# A nanobody against bacterial large ribosomal subunit protein uL22

Target sequence: MESTAHLRFLRMSPRKISTVAELIRGKPVEAALNILKFTKRAAAKPVEKLIKSAVANATDKSKGQVDVDTLYVKTISVDQGPTQRRFMPRAMGRATPIKKKTAHVHVVLAEAKK

Starting nanobody, numbered sequentially rather than by an antibody scheme: QVQLVESGGGLVQAGGSLRLSCAASRRSSSIKTMAWFRQAPGKEREFVAKIIFILEMTTYGDSVKGRFTISRDKGKNTVYLQMDSLKPEDTAVYYCAAGLRNSERNSESVFDYWGQGTQVTVSS

Predicted structure:
């Protein structure tokens, strides 16, 4: 069985998220969650919440018959979302244009074959 | 061996509240899930509430949903059951259980350790 979850329009660059995603791709869910819990990266928390959401979806899909210990991160992909343009106020009435990147993150959990 | 110690049971009037606690006798990082079950005289043991630690996910039996809340001391193997709006049908011996696996099943068979139980009596 497989379960999915999606995080859209995350206000964070795709590259920063991909660095965290590489740490957990292919790992059992419990190991992935422990890695994310102790990772000092801004992207760790959104990804952690995404994994927990995918586990909840697996529970719903299986009607409570799946064990978390059998799940692993089969796929985690990071896509670029819309880039937002903003202005940062500066001294003397100036404004500096800045870009705020967004990302979409998709995860697939699957049961490990034993 | 892990021993579970329940406390907080007693006599309360209908509509009242009680808070049960359950602590593991030893610090153990192997406990991954803790739960409460209850058994009224002449009835089968019934699932009440569960928390899976790594997920911070709580699950409740249908008869207590919305009235009972399970919580955990962060980083400890101590859980609480806050019981509000108590009814006489909540009268039972309440058992704490602990499991070594991250199972989402609510059956007794998935829990490895059990407390001796604490009596809760709700009078009319």
């Amino acid at each position: 069985m497989e379960s999915t979850a999606h995080l859209r329009f995350l206000r964070m660059s795709p590259r920063k998220i991909s660095t965290v995603a590489e740490l957990i791709r292919g790992k059992p869910v419990e190991a992935a969650l422990n890695i994310l819990k102790f990772t000092k990266r801004a992207a760790a928390k959104p990804v952690e919440k995404l994994i927990k959401s995918a586990v909840a979806n697996a529970t719903d899909k299986s009607k409570g018959q799946v064990d978390v210990d059998t799940l692993y991160v089969k796929t985690i992909s990071v896509d670029q979302g819309p880039t937002q343009r903003r202005f940062m106020p500066r001294a003397m009435g100036r404004a500096t244009p800045i870009k705020k990147k967004t990302a979409h993150v998709h995860v697939v959990l699957a049961e490990a074959k034993k | 061996q892990v021993q579970l110690v329940e406390s907080g049971g007693g006599l309360v009037q209908a509509g009242g509240s009680l808070r049960l606690s359950c602590a593991a006798s030893r610090r153990s990082s192997s406990i991954k899930t803790m739960a409460w079950f209850r058994q009224a005289p002449g009835k089968e043991r019934e699932f009440v509430a569960k928390i899976i630690f790594i997920l911070e996910m709580t699950t409740y039996g249908d008869s207590v949903k919305g009235r009972f809340t399970i919580s955990r001391d962060k980083g400890k193997n101590t859980v609480y059951l806050q019981m509000d709006s108590l009814k006489p049908e909540d009268t039972a011996v309440y058992y704490c259980a602990a499991g070594l696996r991250n199972s989402e099943r609510n059956s007794e068979s998935v829990f490895d350790y059990w407390g001796q139980g604490t009596q809760v009596t709700v009078s009319s």

Every structure and every effect on binding described here was computed, not measured.

## CDR3 along the target's 64–69 stretch

Trial 1 made the CDR3 swaps N102I/E104A. N102 had hydrogen-bonded to target E30 and D69 and lain against target V68, while E104 had hydrogen-bonded to target T59 and packed on it, V66 and V68. The variant was a better predicted binder and became the best design so far. I102 packed on target E30 and V68 and paired its backbone with V68 and D69. A104 settled against target T59, G64 and V66, bonding to the V66 backbone, and binder R105 gained contacts with target G64 and Q65. A smaller residue at 104 may have let the two backbones pair more closely, though the swaps were made together.

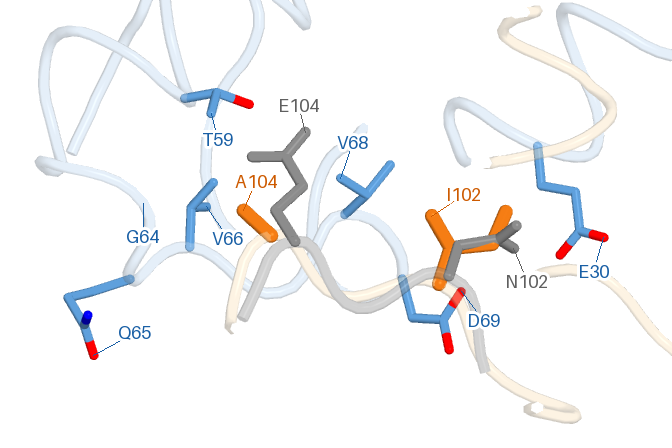
N102I/E104A near target E30, T59, G64–V66, V68 and D69, with old side chains gray, new ones orange and target residues blue. Here and below, any dashes link polar atoms that lie close in one sampled model; the text follows the consensus of the predictions, so the two can differ.

## CDR1, CDR2 and the middle of CDR3

In trial 2 the swaps were L55A/R105N. L55, in CDR2, had rested on the target's helical V55, and R105 had lain along target Q65 with a backbone hydrogen bond to G64. This gave a far poorer predicted binder. The variant could not be placed on the target with confidence. Shortening both side chains may have removed support at separate parts of the interface.

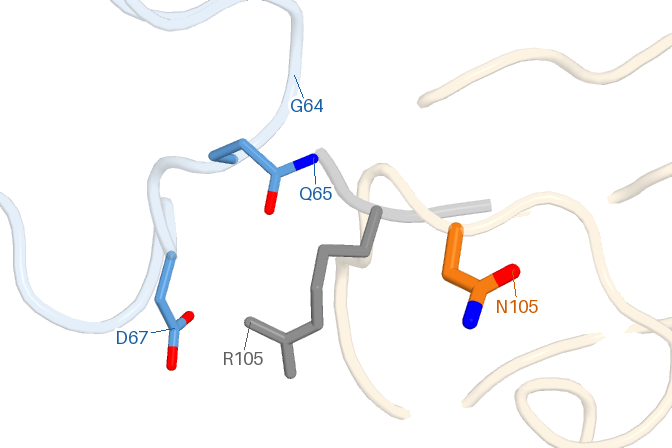
R105N with target G64, Q65 and D67.

K32Q/S103I followed in trial 3. K32, in CDR1, had formed a salt bridge with target E30, whereas S103 had only grazed target V66, D67 and V68. Again the result was a far poorer predicted binder, with no reliable bound structure. Glutamine lacks lysine's charge and isoleucine lacks serine's hydroxyl, and either loss could matter beside the target's acidic residues.

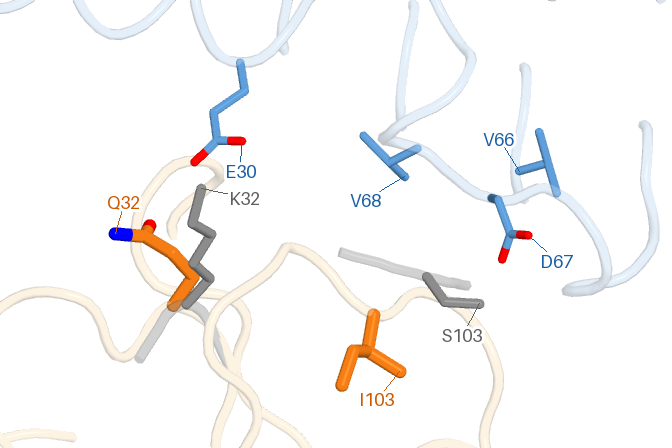
K32Q/S103I laid onto the earlier design's pose, near target E30, V66, D67 and V68.

Trial 4 made the single swap S103T, replacing the serine that only brushed target V66–V68. The variant was a better predicted binder, and T103 was carried forward. The threonine hydrogen-bonded to target D67 and the backbone of V66, and also packed on D67. It keeps serine's hydroxyl and adds a methyl group, and that branching probably helped hold the hydroxyl toward its partners.

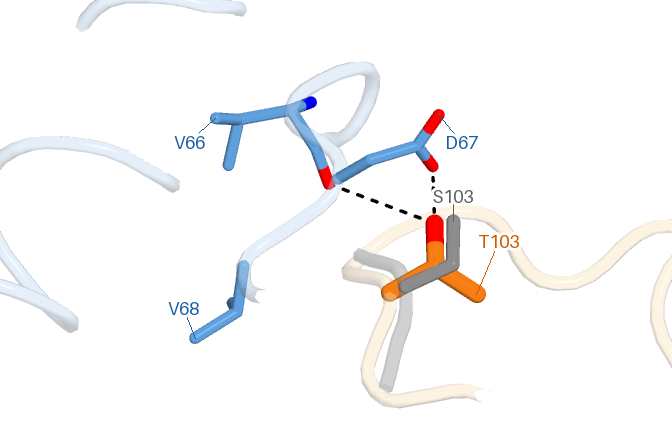
S103T beside target V66, D67 and V68.

## The margins of the interface

Trial 5 combined T33S in CDR1 with S109E in CDR3. Neither old residue had made a lasting contact with the target. The pair produced a better predicted binder, which became the best design so far. S33 and E109 made no lasting contact either, so the contacts do not explain the gain. An indirect effect on loop shape or overall charge is possible.

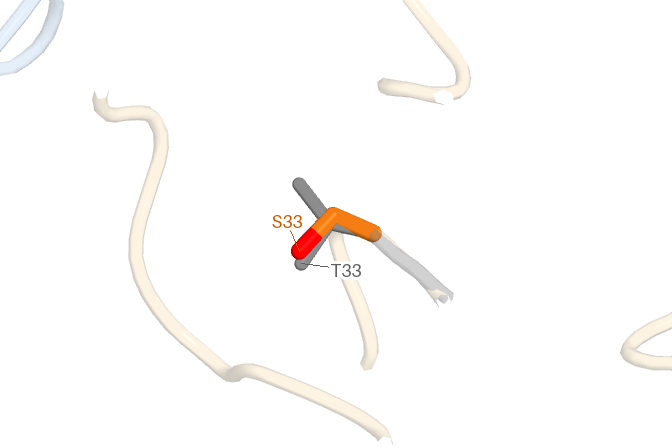
Close-up of T33S, with no target residue near enough to be drawn.

## CDR3 positions 102–105 and CDR2 position 57

Trial 6 tested A104G. The alanine had nestled against target T59, G64 and V66 and hydrogen-bonded to the V66 backbone. With glycine, the nanobody was a far poorer predicted binder. The backbone bond survived, but the packing vanished. Binder T103 also lost its hold on target D67, as did binder R105, which had formed a salt bridge with it in the best design so far. The methyl group probably filled a small hollow, and glycine's flexibility may have loosened the neighbouring residues.

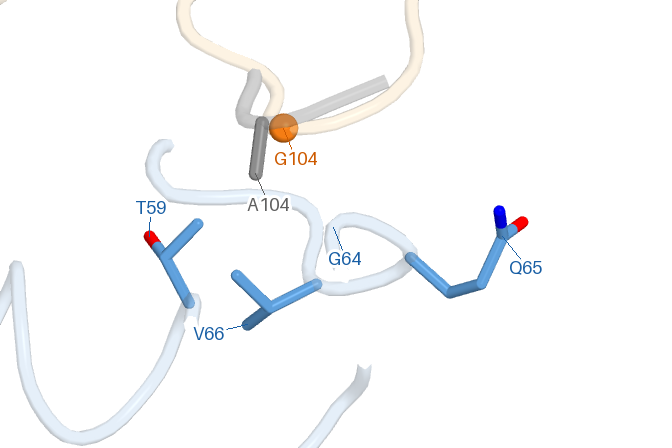
A104G among target T59, G64, Q65 and V66.

The swaps in trial 7 were M57R/I102S. M57, in CDR2, had scarcely reached target T59. I102 had packed on target E30, V68 and D69 while pairing with the backbone of the last two. A far poorer predicted binder resulted. R57 lay against target A56, but S102 kept only its contacts with target V68, and binder T103 lost its bond to the target's V66 backbone. Serine was probably too small to cover this surface, although the arginine may share the blame.

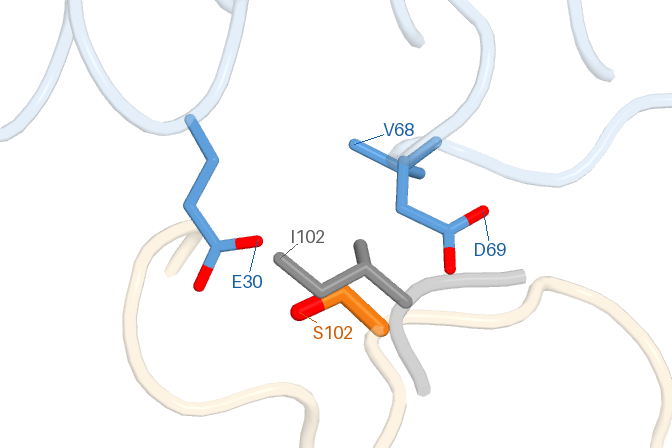
I102S next to target E30, V68 and D69.

Trial 8, M57L/I102L, put leucine at the same positions, replacing the methionine that skimmed target T59 and the isoleucine lying on target E30, V68 and D69. This variant was a poorer predicted binder than the best design so far. L57 still hardly touched the target, and L102 reproduced the contacts of I102, so these offer no clear explanation. Isoleucine branches nearer the backbone and may better support the extended shape needed for backbone pairing, but the two swaps were not separated.

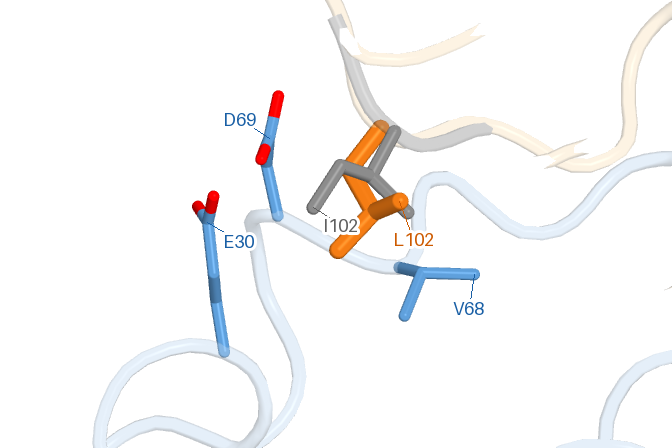
I102L next to target E30, V68 and D69.

In trial 9, I102N alone returned the starting residue to the spot where isoleucine packed on target E30, V68 and D69. The reversion made a poorer predicted binder. N102 hydrogen-bonded to target E30 and D69 and kept the backbone pairing, but no longer packed on E30. Binder T103 lost its hydrogen bond to target D67, and binder R105 its salt bridge. Isoleucine was thus preferred here, perhaps because it positioned the rest of the loop, whereas asparagine's new hydrogen bonds would largely replace ones already made with water.

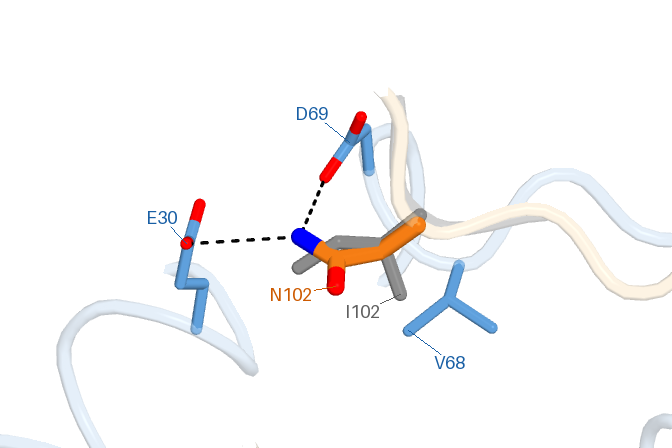
I102N with target E30, V68 and D69.

Trial 10 made T103N/R105K. T103 had hydrogen-bonded to target D67 and the V66 backbone, and R105 had contacted target G64 and Q65 and paired its charge with D67. The design was a far poorer predicted binder. N103 leaned on target D67 without either hydrogen bond, while K105 kept the contacts with target G64 and Q65 but not the salt bridge. Both swaps preserved the general character of the side chain, which suggests that engaging D67 depends on precise reach and geometry.

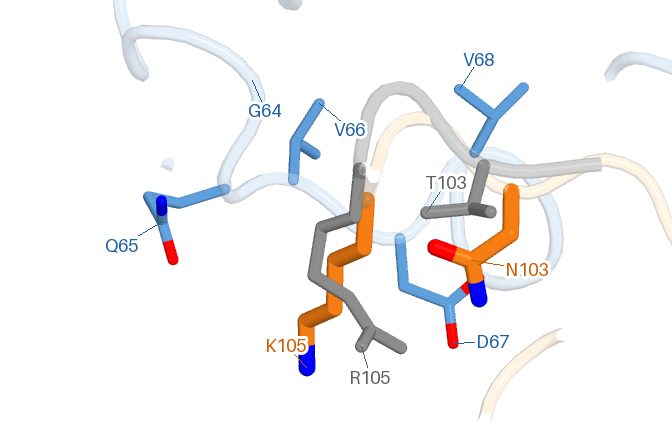
T103N/R105K along target G64, Q65, V66, D67 and V68.

## CDR2 against the helices, and CDR3 beside it

Trial 11 changed CDR2 alone, with L55I/M57R. L55 had packed on target V55, and M57 had made only glancing contact with target T59. The outcome was a far poorer predicted binder. No dependable placement on the target emerged, leaving the cause uncertain. Isoleucine's different branching may have fitted the helix badly, or arginine may have brought a charge with no nearby partner.

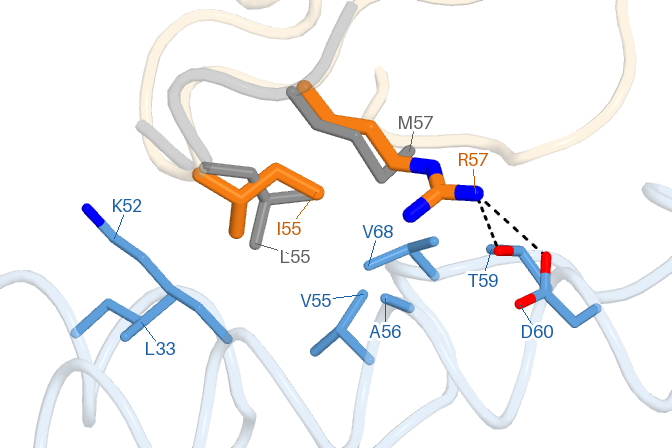
L55I/M57R near target L33, K52, V55, A56, T59, D60 and V68.

E56D/I102Y came in trial 12. Binder E56 had formed a salt bridge with target K52, and I102 had covered target E30, V68 and D69. Together the swaps gave a far poorer predicted binder. D56 had no steady partner, probably because aspartate is too short to reach the lysine. Y102 kept the backbone pairing but stopped packing on target D69, and binder T103 lost its bond to the target's V66 backbone. The large ring may have shifted the loop.

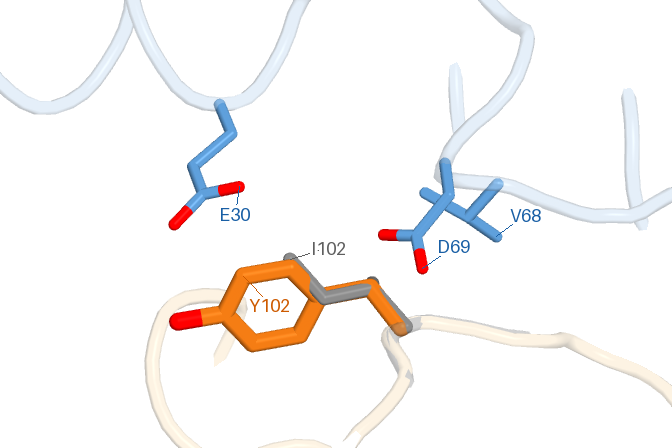
I102Y beside target E30, V68 and D69.

Trial 13 paired I54N with R105H. I54 had made a hydrophobic contact with target L33, and R105 had engaged target G64, Q65 and D67. This too was a far poorer predicted binder, and its position on the target was uncertain. Asparagine is a weak partner for a leucine, while histidine is shorter than arginine and mostly uncharged at neutral pH. Either swap could account for the drop.

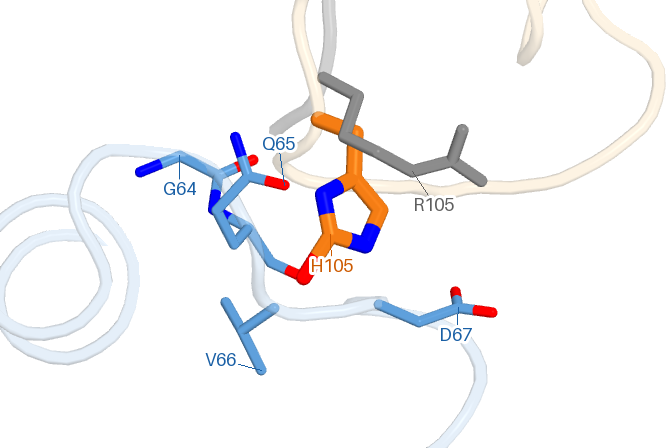
R105H with target G64, Q65, V66 and D67.

Trial 14 introduced I54V/A104Y. I54 had sat on target L33, and A104 against target T59, G64 and V66. The nanobody came out a far poorer predicted binder. V54 still reached target L33 and also touched E30. Y104, however, lay on target V55, T59 and V68, away from the target's loop, and binder residues 103, 104 and 105 all lost their hydrogen bonds to that loop's backbone. Binder E56 also came close to the like-charged target E48. The tyrosine was probably too large for the alanine's space and pushed the chains apart.

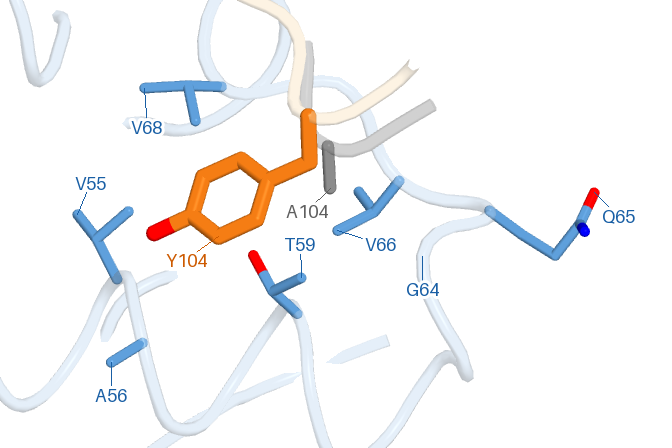
A104Y among target V55, A56, T59, G64–V66 and V68.

In trial 15, L55I/T103N replaced the leucine on target V55 and the threonine bonded to target V66 and D67. The combination was a far poorer predicted binder. I55 packed on target K52 and V55, and binder M57 met target A56. N103, though, only skimmed target V66 and D67, and the salt bridge from binder R105 to D67 disappeared. As in trial 10, asparagine did not reproduce threonine's hydrogen bonds, and the added CDR2 contacts apparently did not compensate.

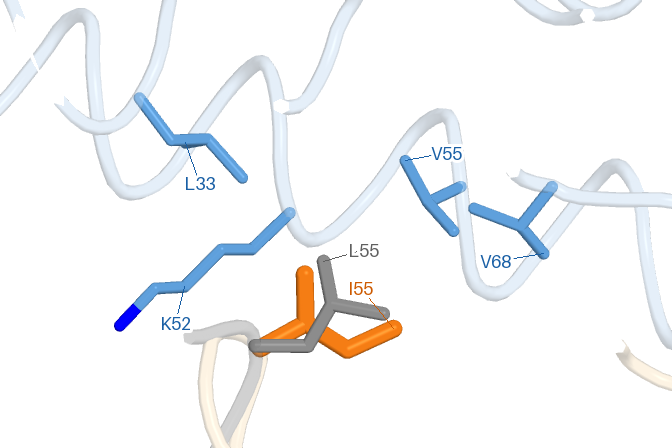
L55I near target L33, K52, V55 and V68.

Trial 16 made I102N/A104I. I102 had rested on target E30, V68 and D69, and A104 had fitted against target T59, G64 and V66. The variant was a far poorer predicted binder. N102 again hydrogen-bonded to target E30 and D69. I104 touched target T59 and G64 but lost V66, and the hydrogen bonds from binder residues 103–105 to the target's loop backbone were gone. Since I102N alone had cost less, the extra bulk at 104 probably caused the further drop.

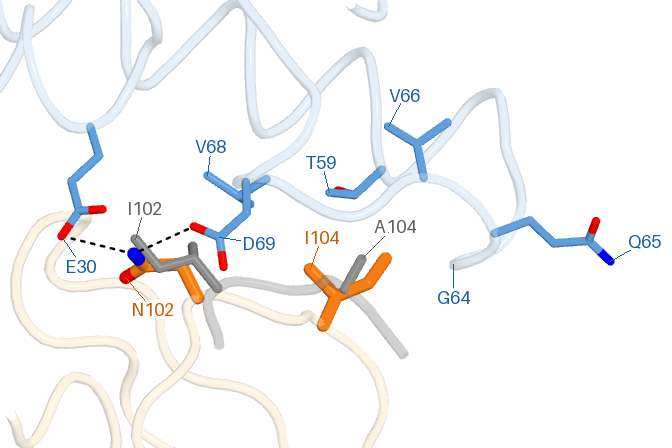
I102N/A104I near target E30, T59, G64–V66, V68 and D69.

## The whole interface

The best design overall came from trial 5 and carried T33S/N102I/S103T/A104 in place of the starting residues, the last from E104A, together with S109E. It was a far better predicted binder than the starting nanobody, and its interface was modelled with confidence.

Final sequence: QVQLVESGGGLVQAGGSLRLSCAASRRSSSIKSMAWFRQAPGKEREFVAKIIFILEMTTYGDSVKGRFTISRDKGKNTVYLQMDSLKPEDTAVYYCAAGLRITARNSEEVFDYWGQGTQVTVSS

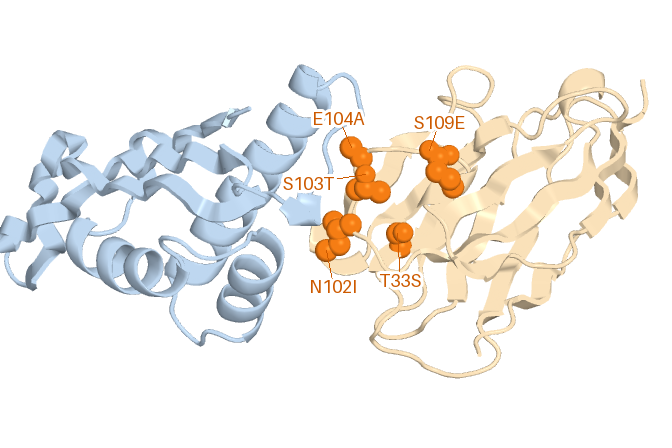
The final complex, with the target pale blue, the binder pale orange and side chains that differ from the start as orange spheres.

The predictions favor a binder whose CDR3 pairs backbone to backbone with target residues 64–69. They favor isoleucine at binder position 102, covering target E30, V68 and D69, and threonine at 103, with its hydroxyl toward target V66 and D67. Position 104 is best as alanine, since glycine lost the packing and variants with bulky residues lost the backbone pairing. Arginines at 101 and 105 form salt bridges with target D67, though 101 was never varied.

Against the helices, the favored design keeps hydrophobic I54 and L55 on target L33 and V55, with K32 opposite target E30 and E56 opposite target K52. These binder positions were only changed alongside others, so their individual importance is less certain, as is that of S33 and E109. The predictions argue against shortening or neutralizing the charged side chains, against any size change at 104, and against adding contacts at the expense of the backbone pairing or the hold on target D67.